Q: The target is the insertion element IS150 protein InsJ-like helix-turn-helix domain-containing protein from Coriobacteriales.

Target sequence: MPVMKGETRNSYPFETKMSAVKAHVEDGMTSAEAMKAYGIKSKSAFFRWCATYRDEGEDSLKPRKRGRPPKKRQ

Starting antibody Fv, numbered sequentially along each chain: VH: QVQLVQSGAEVKKPGSSVKVSCKASGGTSSEVAYHWVRQAPGQGLEWMGIIIPYDGSTDYNQRFKGRVTITADESTSTAYMELSSLRSEDTAVYYCARGPVGSRTLDGLIWGQGTLVTVSS VL: DIVMTQTPLSLSVTPGQPASISCRSSQSLEDSDGINILHWYLQKPGQSPQLLIYEASNRASGVPDRFSGSGSGTDFTLKISRVEAEDVGVYYCMQELESPYTFGQGTKLEIK

Backbone model:
Amino acid sequence: MPVMKGETRNSYPFETKMSAVKAHVEDGMTSAEAMKAYGIKSKSAFFRWCATYRDEGEDSLKPRKRGRPPKKRQ
Amino acid sequence: QVQLVQSGAEVKKPGSSVKVSCKASGGTSSEVAYHWVRQAPGQGLEWMGIIIPYDGSTDYNQRFKGRVTITADESTSTAYMELSSLRSEDTAVYYCARGPVGSRTLDGLIWGQGTLVTVSS
Amino acid sequence: DIVMTQTPLSLSVTPGQPASISCRSSQSLEDSDGINILHWYLQKPGQSPQLLIYEASNRASGVPDRFSGSGSGTDFTLKISRVEAEDVGVYYCMQELESPYTFGQGTKLEIK
Repeated sequence: MPVMKGETRNSYPFETKMSAVKAHVEDGMTSAEAMKAYGIKSKSAFFRWCATYRDEGEDSLKPRKRGRPPKKRQ
Repeated sequence: QVQLVQSGAEVKKPGSSVKVSCKASGGTSSEVAYHWVRQAPGQGLEWMGIIIPYDGSTDYNQRFKGRVTITADESTSTAYMELSSLRSEDTAVYYCARGPVGSRTLDGLIWGQGTLVTVSS
Repeated sequence: DIVMTQTPLSLSVTPGQPASISCRSSQSLEDSDGINILHWYLQKPGQSPQLLIYEASNRASGVPDRFSGSGSGTDFTLKISRVEAEDVGVYYCMQELESPYTFGQGTKLEIK
């Protein structure tokens, strides 16, 4: 049996991060409840995602693509 | 600026309990966390646990689970740490530290002055 | 628990000379966003700890630029480019990646 996904701190699916964040920020769950419900172990990461979400919205939590072209000067 | 004032030094007998208070003043209400850290004489720092009073979340160093209880009273801006079944090796300075829960670091934490707890027969 | 190991445990330095302190963790301190959740504290004699460096390499507010942090994963270093008398105390590394948060044993810095 493979090790359960989401138990490493190096990888949380986008859907998991977004659902946990929305549960706390929008739906009124406490941080402890949201983290437990979605298997989030790092308070530092969770609160960072919440802050970023409040400031920048849903797209802010998507993984960044490597190789995104720099803006060209005009 | 926020200041943290801890309760005074205590001398305790083995087997008893101690409850140390940590009162914040001068700050604004927000989502904050209180940490408790202790330091035995001549020794290093040992993290005991955290409370987030806003949502009631606690987390304890498992070395102390069963003996340590951390609580908070938001109406008085005070956190408490109670350690039961005291032993001589619990002799230490107990620190509280407070800061925003959304901090990426402990940067911006304000530390109390420390409370010496001496356990002796 | 993540074990944090500091070397050396004691350091005696002539004023104006550099100092370097190593911290090694039993597992990577890199979080899911690629941030190393490793902090450095100084506890001066008779004082509460004070933050010097957060997230491996960022100086805390008010910390002189002679202090610098580096490293990633499991190996981290605090450097003081020119030690001054006010730098005396015990230096601790600390991980805040996962509970229980843990400190290194401390490195006592003294002036020769």

A: All the structures and binding outcomes discussed here are computed predictions, not measurements.

Q: Light I35, in CDR-L1, rests against target R48. How does the light I35R mutant fare compared with the starting design, our baseline?

A: It is predicted to fare worse, with no reliable bound structure. The substitution puts a positive charge where a hydrophobic side chain lies beside a target arginine, so repulsion is a likely cause.

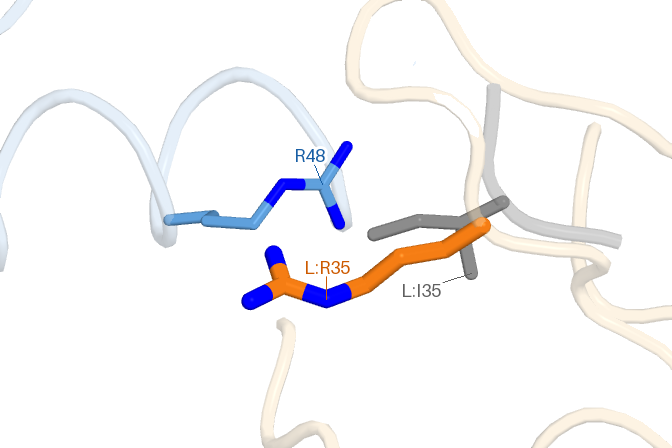
Light I35R overlaid on the baseline pose near target R48, with the old side chain gray, the new one orange and the target blue. Dashes in these pictures mark polar contacts in a single prediction; the discussion ignores those that don't recur across predictions.

Q: Heavy D59 in CDR-H2 forms a salt bridge with target K43, which light Y101 in CDR-L3 just grazes. Would heavy D59Q with light Y101W compromise the binder's hold?

A: Yes, the predicted hold weakens, and the new contacts are uncertain. Glutamine gives up the charge pairing and tryptophan adds bulk near the same lysine; either could be responsible.

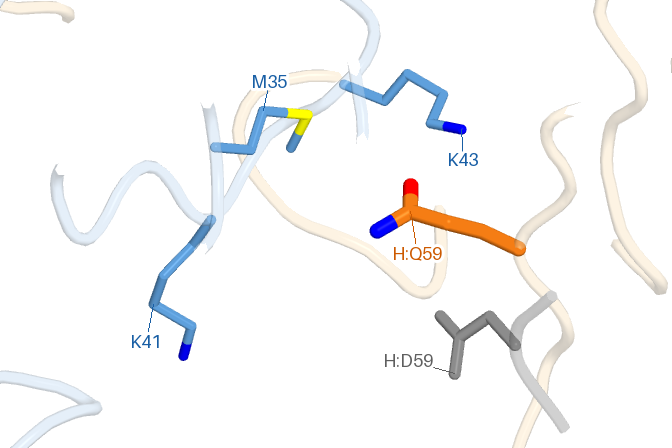
Heavy D59Q with target M35, K41 and K43.

Q: Heavy D55 in CDR-H2 touches target T30 and hydrogen-bonds to the side chain and backbone of target S31. Light S32 in CDR-L1 lies against target Y12. Where does heavy D55R with light S32R stand?

A: Behind the baseline in predicted binding, without a dependable pose. Arginine cannot accept hydrogen bonds as aspartate does, and two long cations may suit this basic target poorly.

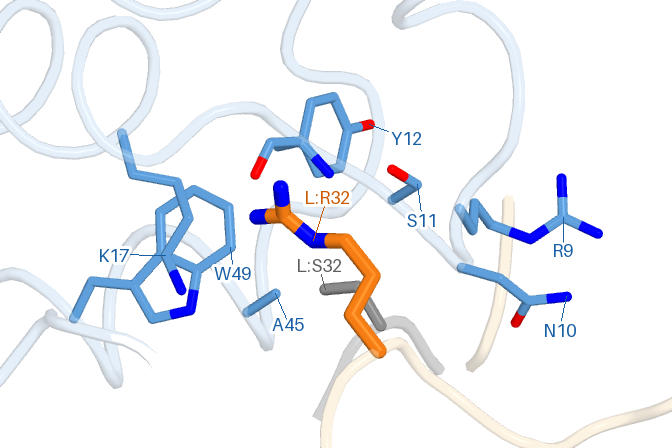
Light S32R overlaid on the baseline pose near target N10, Y12 and W49.

Q: Heavy S57 in CDR-H2 contacts target A32 and hydrogen-bonds to its backbone. Does binding get worse or better when heavy S57T accompanies light S32R, beside target Y12?

A: Worse, the predictions say, and the binder cannot be placed with confidence. Threonine's extra methyl might crowd a close contact, though light S32R, shared with the previous mutant, is also a suspect.

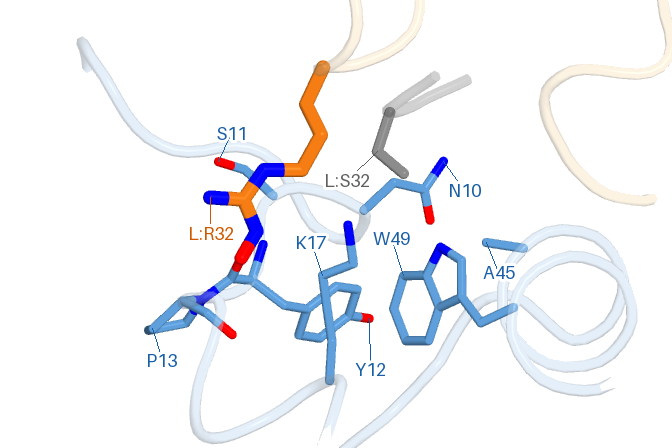
Light S32R with target Y12, K17 and W49.

Q: Heavy G102 in CDR-H3 only brushes target F47, and light E98 in CDR-L3 has no consistent contact. Does heavy G102F with light E98Y leave binding better or worse?

A: Better, as modelled, so both substitutions enter the baseline. The phenylalanine lies along the target helix against S44, F47, R48 and A51, while the tyrosine meets target K41. Both rings probably bury more surface, but their separate shares are unknown.

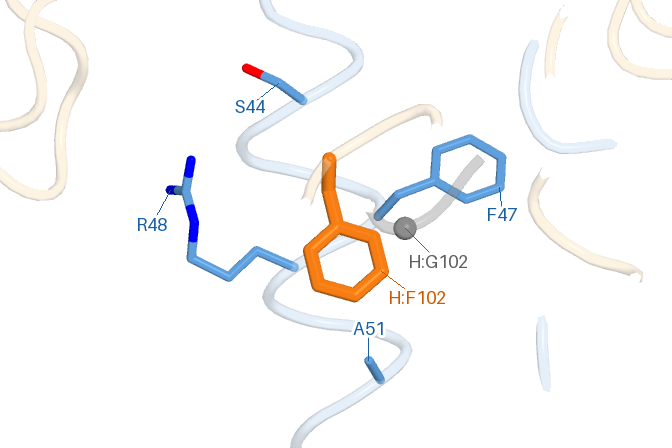
Heavy G102F with target S44, F47, R48 and A51, the old binder overlaid on the new pose.

Q: Light E30 in CDR-L1 makes a backbone hydrogen bond with target N10, and light L97 in CDR-L3 skims target K41 and S42. How does light E30V with light L97R fare against this baseline?

A: It is predicted to fare far worse, and no convincing complex emerges. Removing an acid and adding an arginine near target K41 may spoil the charge match, or valine may distort its loop.

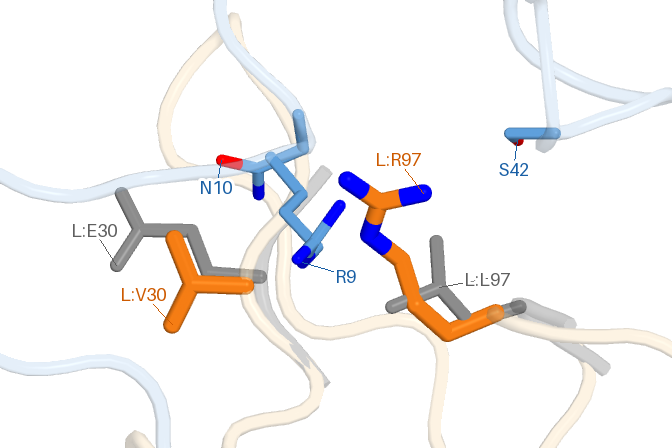
Light L97R and E30V overlaid on the baseline pose near target R9, N10 and S42.

Q: Light Y98 now leans on target K41. Would light Y98D compromise the hold?

A: Yes, modelled binding is weaker, even though aspartate keeps contact with target K41 and adds a salt bridge. A broad ring against the lysine's hydrocarbon stem may be worth more than an ion pair that must compete with water. Tyrosine stays.

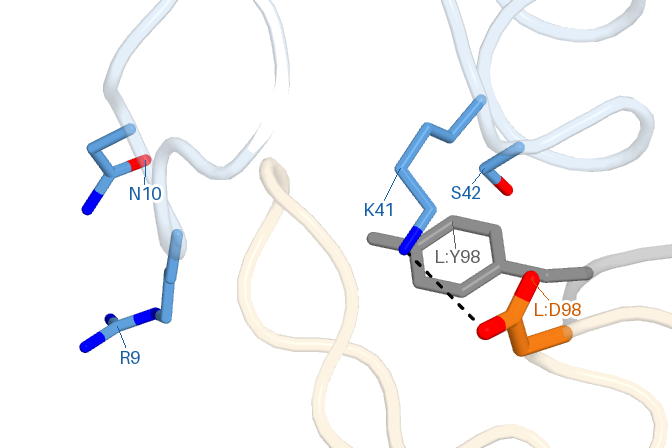
Light Y98D with target R9, N10, K41 and S42.

Q: Where does heavy D55Q stand, changing only the aspartate that engages target T30 and S31?

A: Far behind the baseline in the predictions, with no trustworthy pose. Glutamine is polar, but longer and neutral. The hydrogen bonds to target S31, at the start of a helix, probably need a short, negatively charged acceptor.

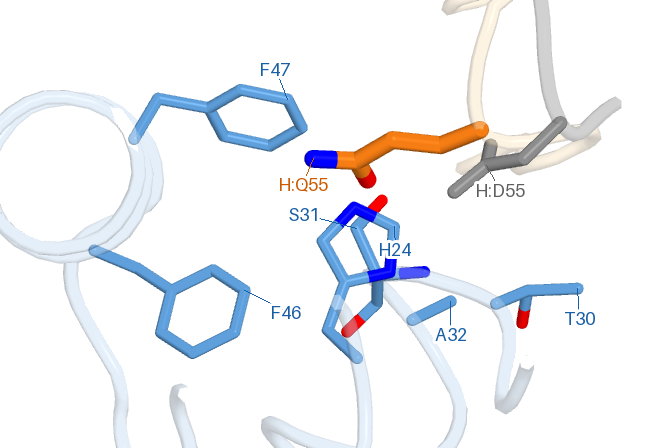
Heavy D55Q overlaid on the baseline pose near target H24, T30, S31 and A32.

Q: Light Y101 makes only glancing contact with target K43. Does binding get worse or better with light Y101W alone?

A: Much worse by prediction, and the bound arrangement is unclear. So faint a contact does not explain the loss; perhaps the larger ring disturbs neighbouring binder loops. This substitution could also account for the earlier result with heavy D59Q.

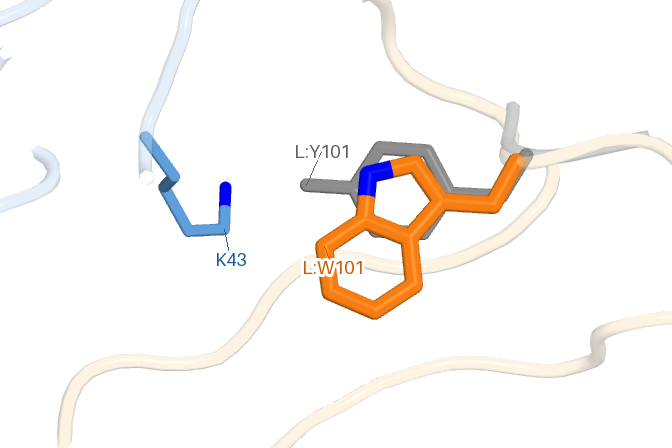
Light Y101W overlaid on the baseline pose beside target K43.

Q: In CDR-L1, light D31 forms a salt bridge with target R48, and light S32 touches target N10 and Y12. Tell me whether light D31Q with light S32G leaves binding better or worse.

A: Far worse in the computation, which yields no credible pose. Glutamine removes a charge partner for the arginine, while glycine removes a side chain and may loosen the loop. Both could contribute.

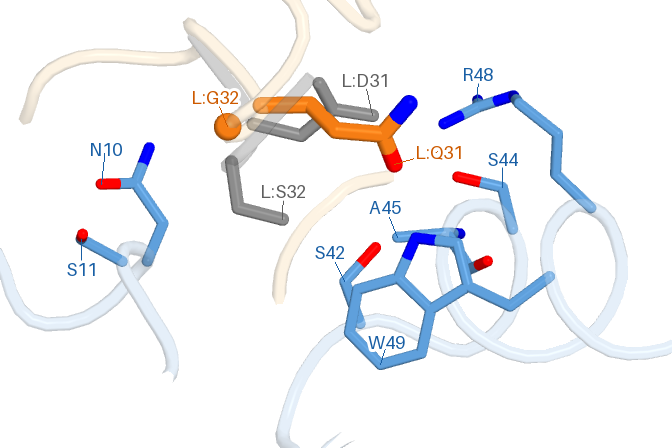
Light S32G and D31Q overlaid on the baseline pose near target N10, R48 and W49.

Q: How does light D31S with light L97T fare, replacing that same partner of target R48 and the leucine bordering target K41 and S42?

A: It is expected to fare far worse than the baseline, with its contacts unresolved. Both mutants lacking light D31 suffer badly, which suggests the salt bridge matters, although neither changes it alone.

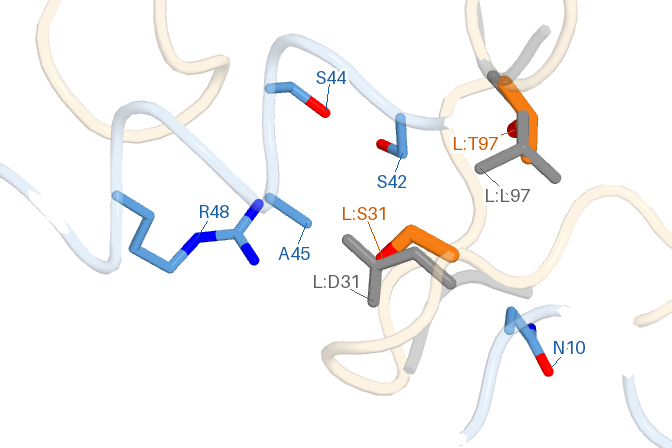
Light D31S and L97T overlaid on the baseline pose near target S42, S44 and R48.

Q: Heavy D55 hydrogen-bonds to target S31, and heavy D59 pairs with target K43. Would heavy D55H with heavy D59Y compromise the hold?

A: Yes, severely, according to the predictions, and no pose is dependable. Two short acids give way to rings, probably disrupting both polar contacts. That fits the sensitivity of heavy D55, but leaves the cost at heavy D59 unknown.

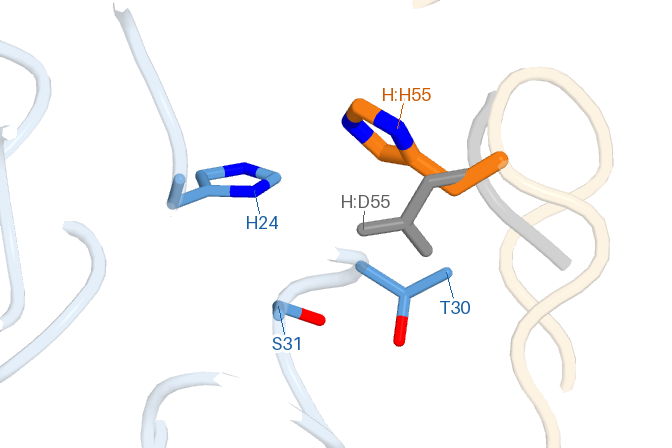
Heavy D55H overlaid on the baseline pose near target H24, T30 and S31.

Q: Heavy S57 hydrogen-bonds to target S31 and the backbones of S31 and A32, while light S32 sits against target N10 and Y12. Where does heavy S57D with light S32V stand?

A: Behind the baseline, as computed. The aspartate touches target A32 and gains a salt bridge to K43, but serine's hydrogen bonds disappear. The valine contacts target Y12 and W49. The pose also shifts, and heavy I50 loses target K43. The new contacts apparently fail to repay those losses.

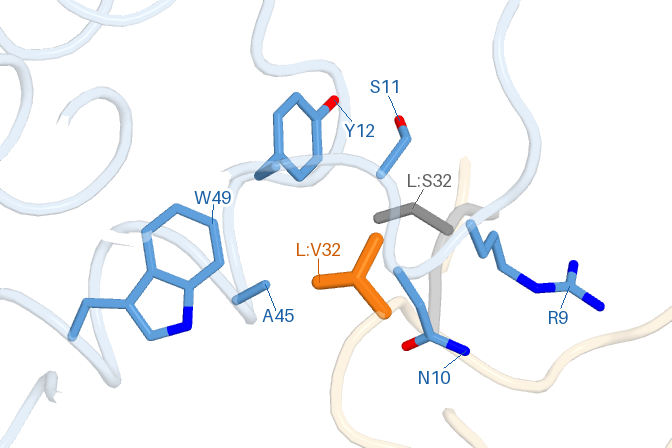
Light S32V with target N10, Y12 and W49.

Q: Heavy P53 in CDR-H2 has no lasting target contact, and light L97 scarcely reaches target K41 and S42. Does binding get worse or better with heavy P53Q and light L97W?

A: Better in the predictions, and this mutant becomes the baseline. Tryptophan settles against target K41, while glutamine makes no steady contact. The gain could come from that packing or from freeing CDR-H2 of a rigid proline.

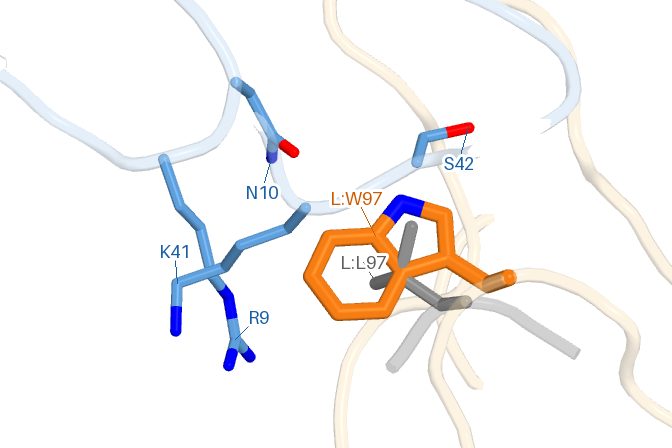
Light L97W with target R9, N10, K41 and S42.

Q: Heavy I52 in CDR-H2 presses on target F47, and light S32 still meets target N10 and Y12. Does heavy I52Y with light S32Y leave binding better or worse?

A: Far worse, as modelled, with no well-defined complex. Both positions already touch the target, so a bulky tyrosine at either might push the surfaces apart.

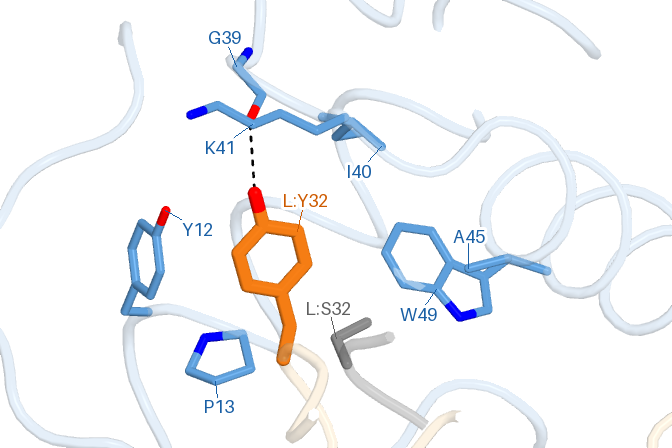
Light S32Y with target Y12, K41, A45 and W49.

Q: Heavy S30 in CDR-H1 makes no regular contact with the target. How does heavy S30N fare?

A: About equally in predicted binding, so the baseline keeps serine. Asparagine finds no steady partner either, which probably explains why this polar swap matters little.

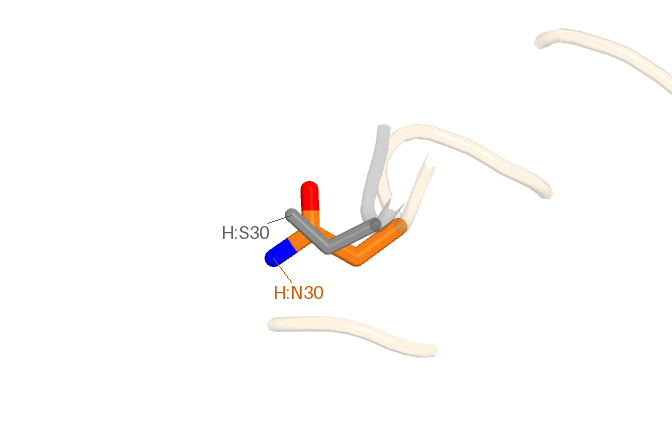
Heavy S30N, with no target residue close enough to draw.

Q: Light S32 contacts target N10 and Y12, and light W97 rests on target K41. Would light S32M with light W97S compromise the hold?

A: Unlikely; the predicted hold stays about the same, and the baseline is unchanged. Methionine reaches target Y12 and W49, while serine only grazes target K41 and S42. The effects may cancel, or the tryptophan may contribute little.

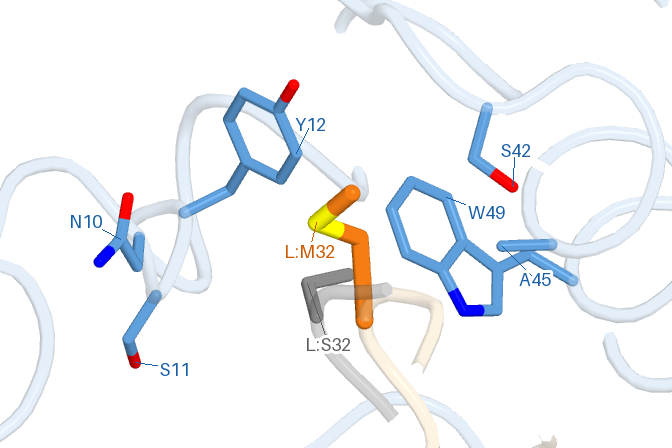
Light S32M with target N10, Y12 and W49.

Q: Where does light W97L stand, returning the tryptophan against target K41 to leucine while keeping heavy Q53?

A: Ahead in predicted binding, so it becomes the baseline. Leucine hardly touches target K41 and S42, but the pose shifts. Heavy D59 gains packing and a salt bridge with target K43, and heavy F102 trades target S44 for C50. Heavy Y54 loses target F47, and heavy V101 loses a backbone hydrogen bond with target K43. The smaller side chain may let the binder seat more favorably.

Only heavy P53Q separates this mutant from the baseline before the tryptophan arrived, so that substitution appears to help, though no direct contact explains why.

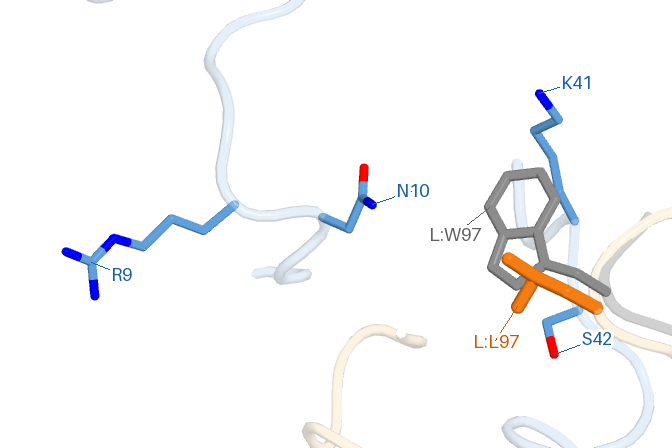
Light W97L with target R9, N10, K41 and S42.

Q: Which design ranks highest overall?

A: That one, which carries heavy P53Q, heavy G102F and light E98Y. It is predicted to bind far better than the start, with a confidently modelled interface.

Final sequence: VH: QVQLVQSGAEVKKPGSSVKVSCKASGGTSSEVAYHWVRQAPGQGLEWMGIIIQYDGSTDYNQRFKGRVTITADESTSTAYMELSSLRSEDTAVYYCARGPVFSRTLDGLIWGQGTLVTVSS VL: DIVMTQTPLSLSVTPGQPASISCRSSQSLEDSDGINILHWYLQKPGQSPQLLIYEASNRASGVPDRFSGSGSGTDFTLKISRVEAEDVGVYYCMQELYSPYTFGQGTKLEIK

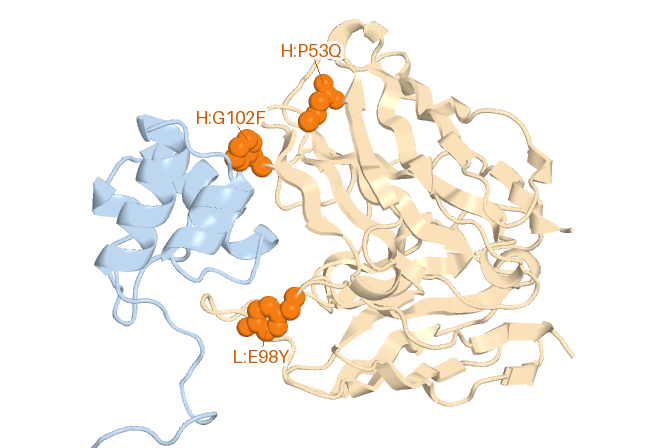
The final complex, with the target pale blue, the binder pale orange and side chains that differ from the start as orange spheres.

Q: What does this target want from a binder?

A: The predictions favor well-placed acids around a hydrophobic centre. Heavy I52, V101 and F102 cover target F47, with the phenylalanine extending to target C50, A51 and R54. Light D31 and D33 pair with target R48, heavy D59 with target K43, and heavy E31 with target R54. Light I35 and heavy I50 add nonpolar packing against target R48 and K43 respectively.

At target T30 to A32, short hydrogen-bonding side chains are favored: aspartate at heavy 55 and, less certainly, serine at heavy 57. Beside target K41, tyrosine beats aspartate at light 98, and leucine beats tryptophan at light 97, so neither an extra salt bridge nor extra bulk guarantees a gain. Glutamine at heavy 53 seems to help indirectly.

The predictions argue against replacing heavy D55, putting arginine at light 35 or enlarging light Y101 to tryptophan. On the weaker evidence of paired substitutions, they also discourage removing light D31, enlarging heavy I52 to tyrosine and adding arginine at light 32 or 97.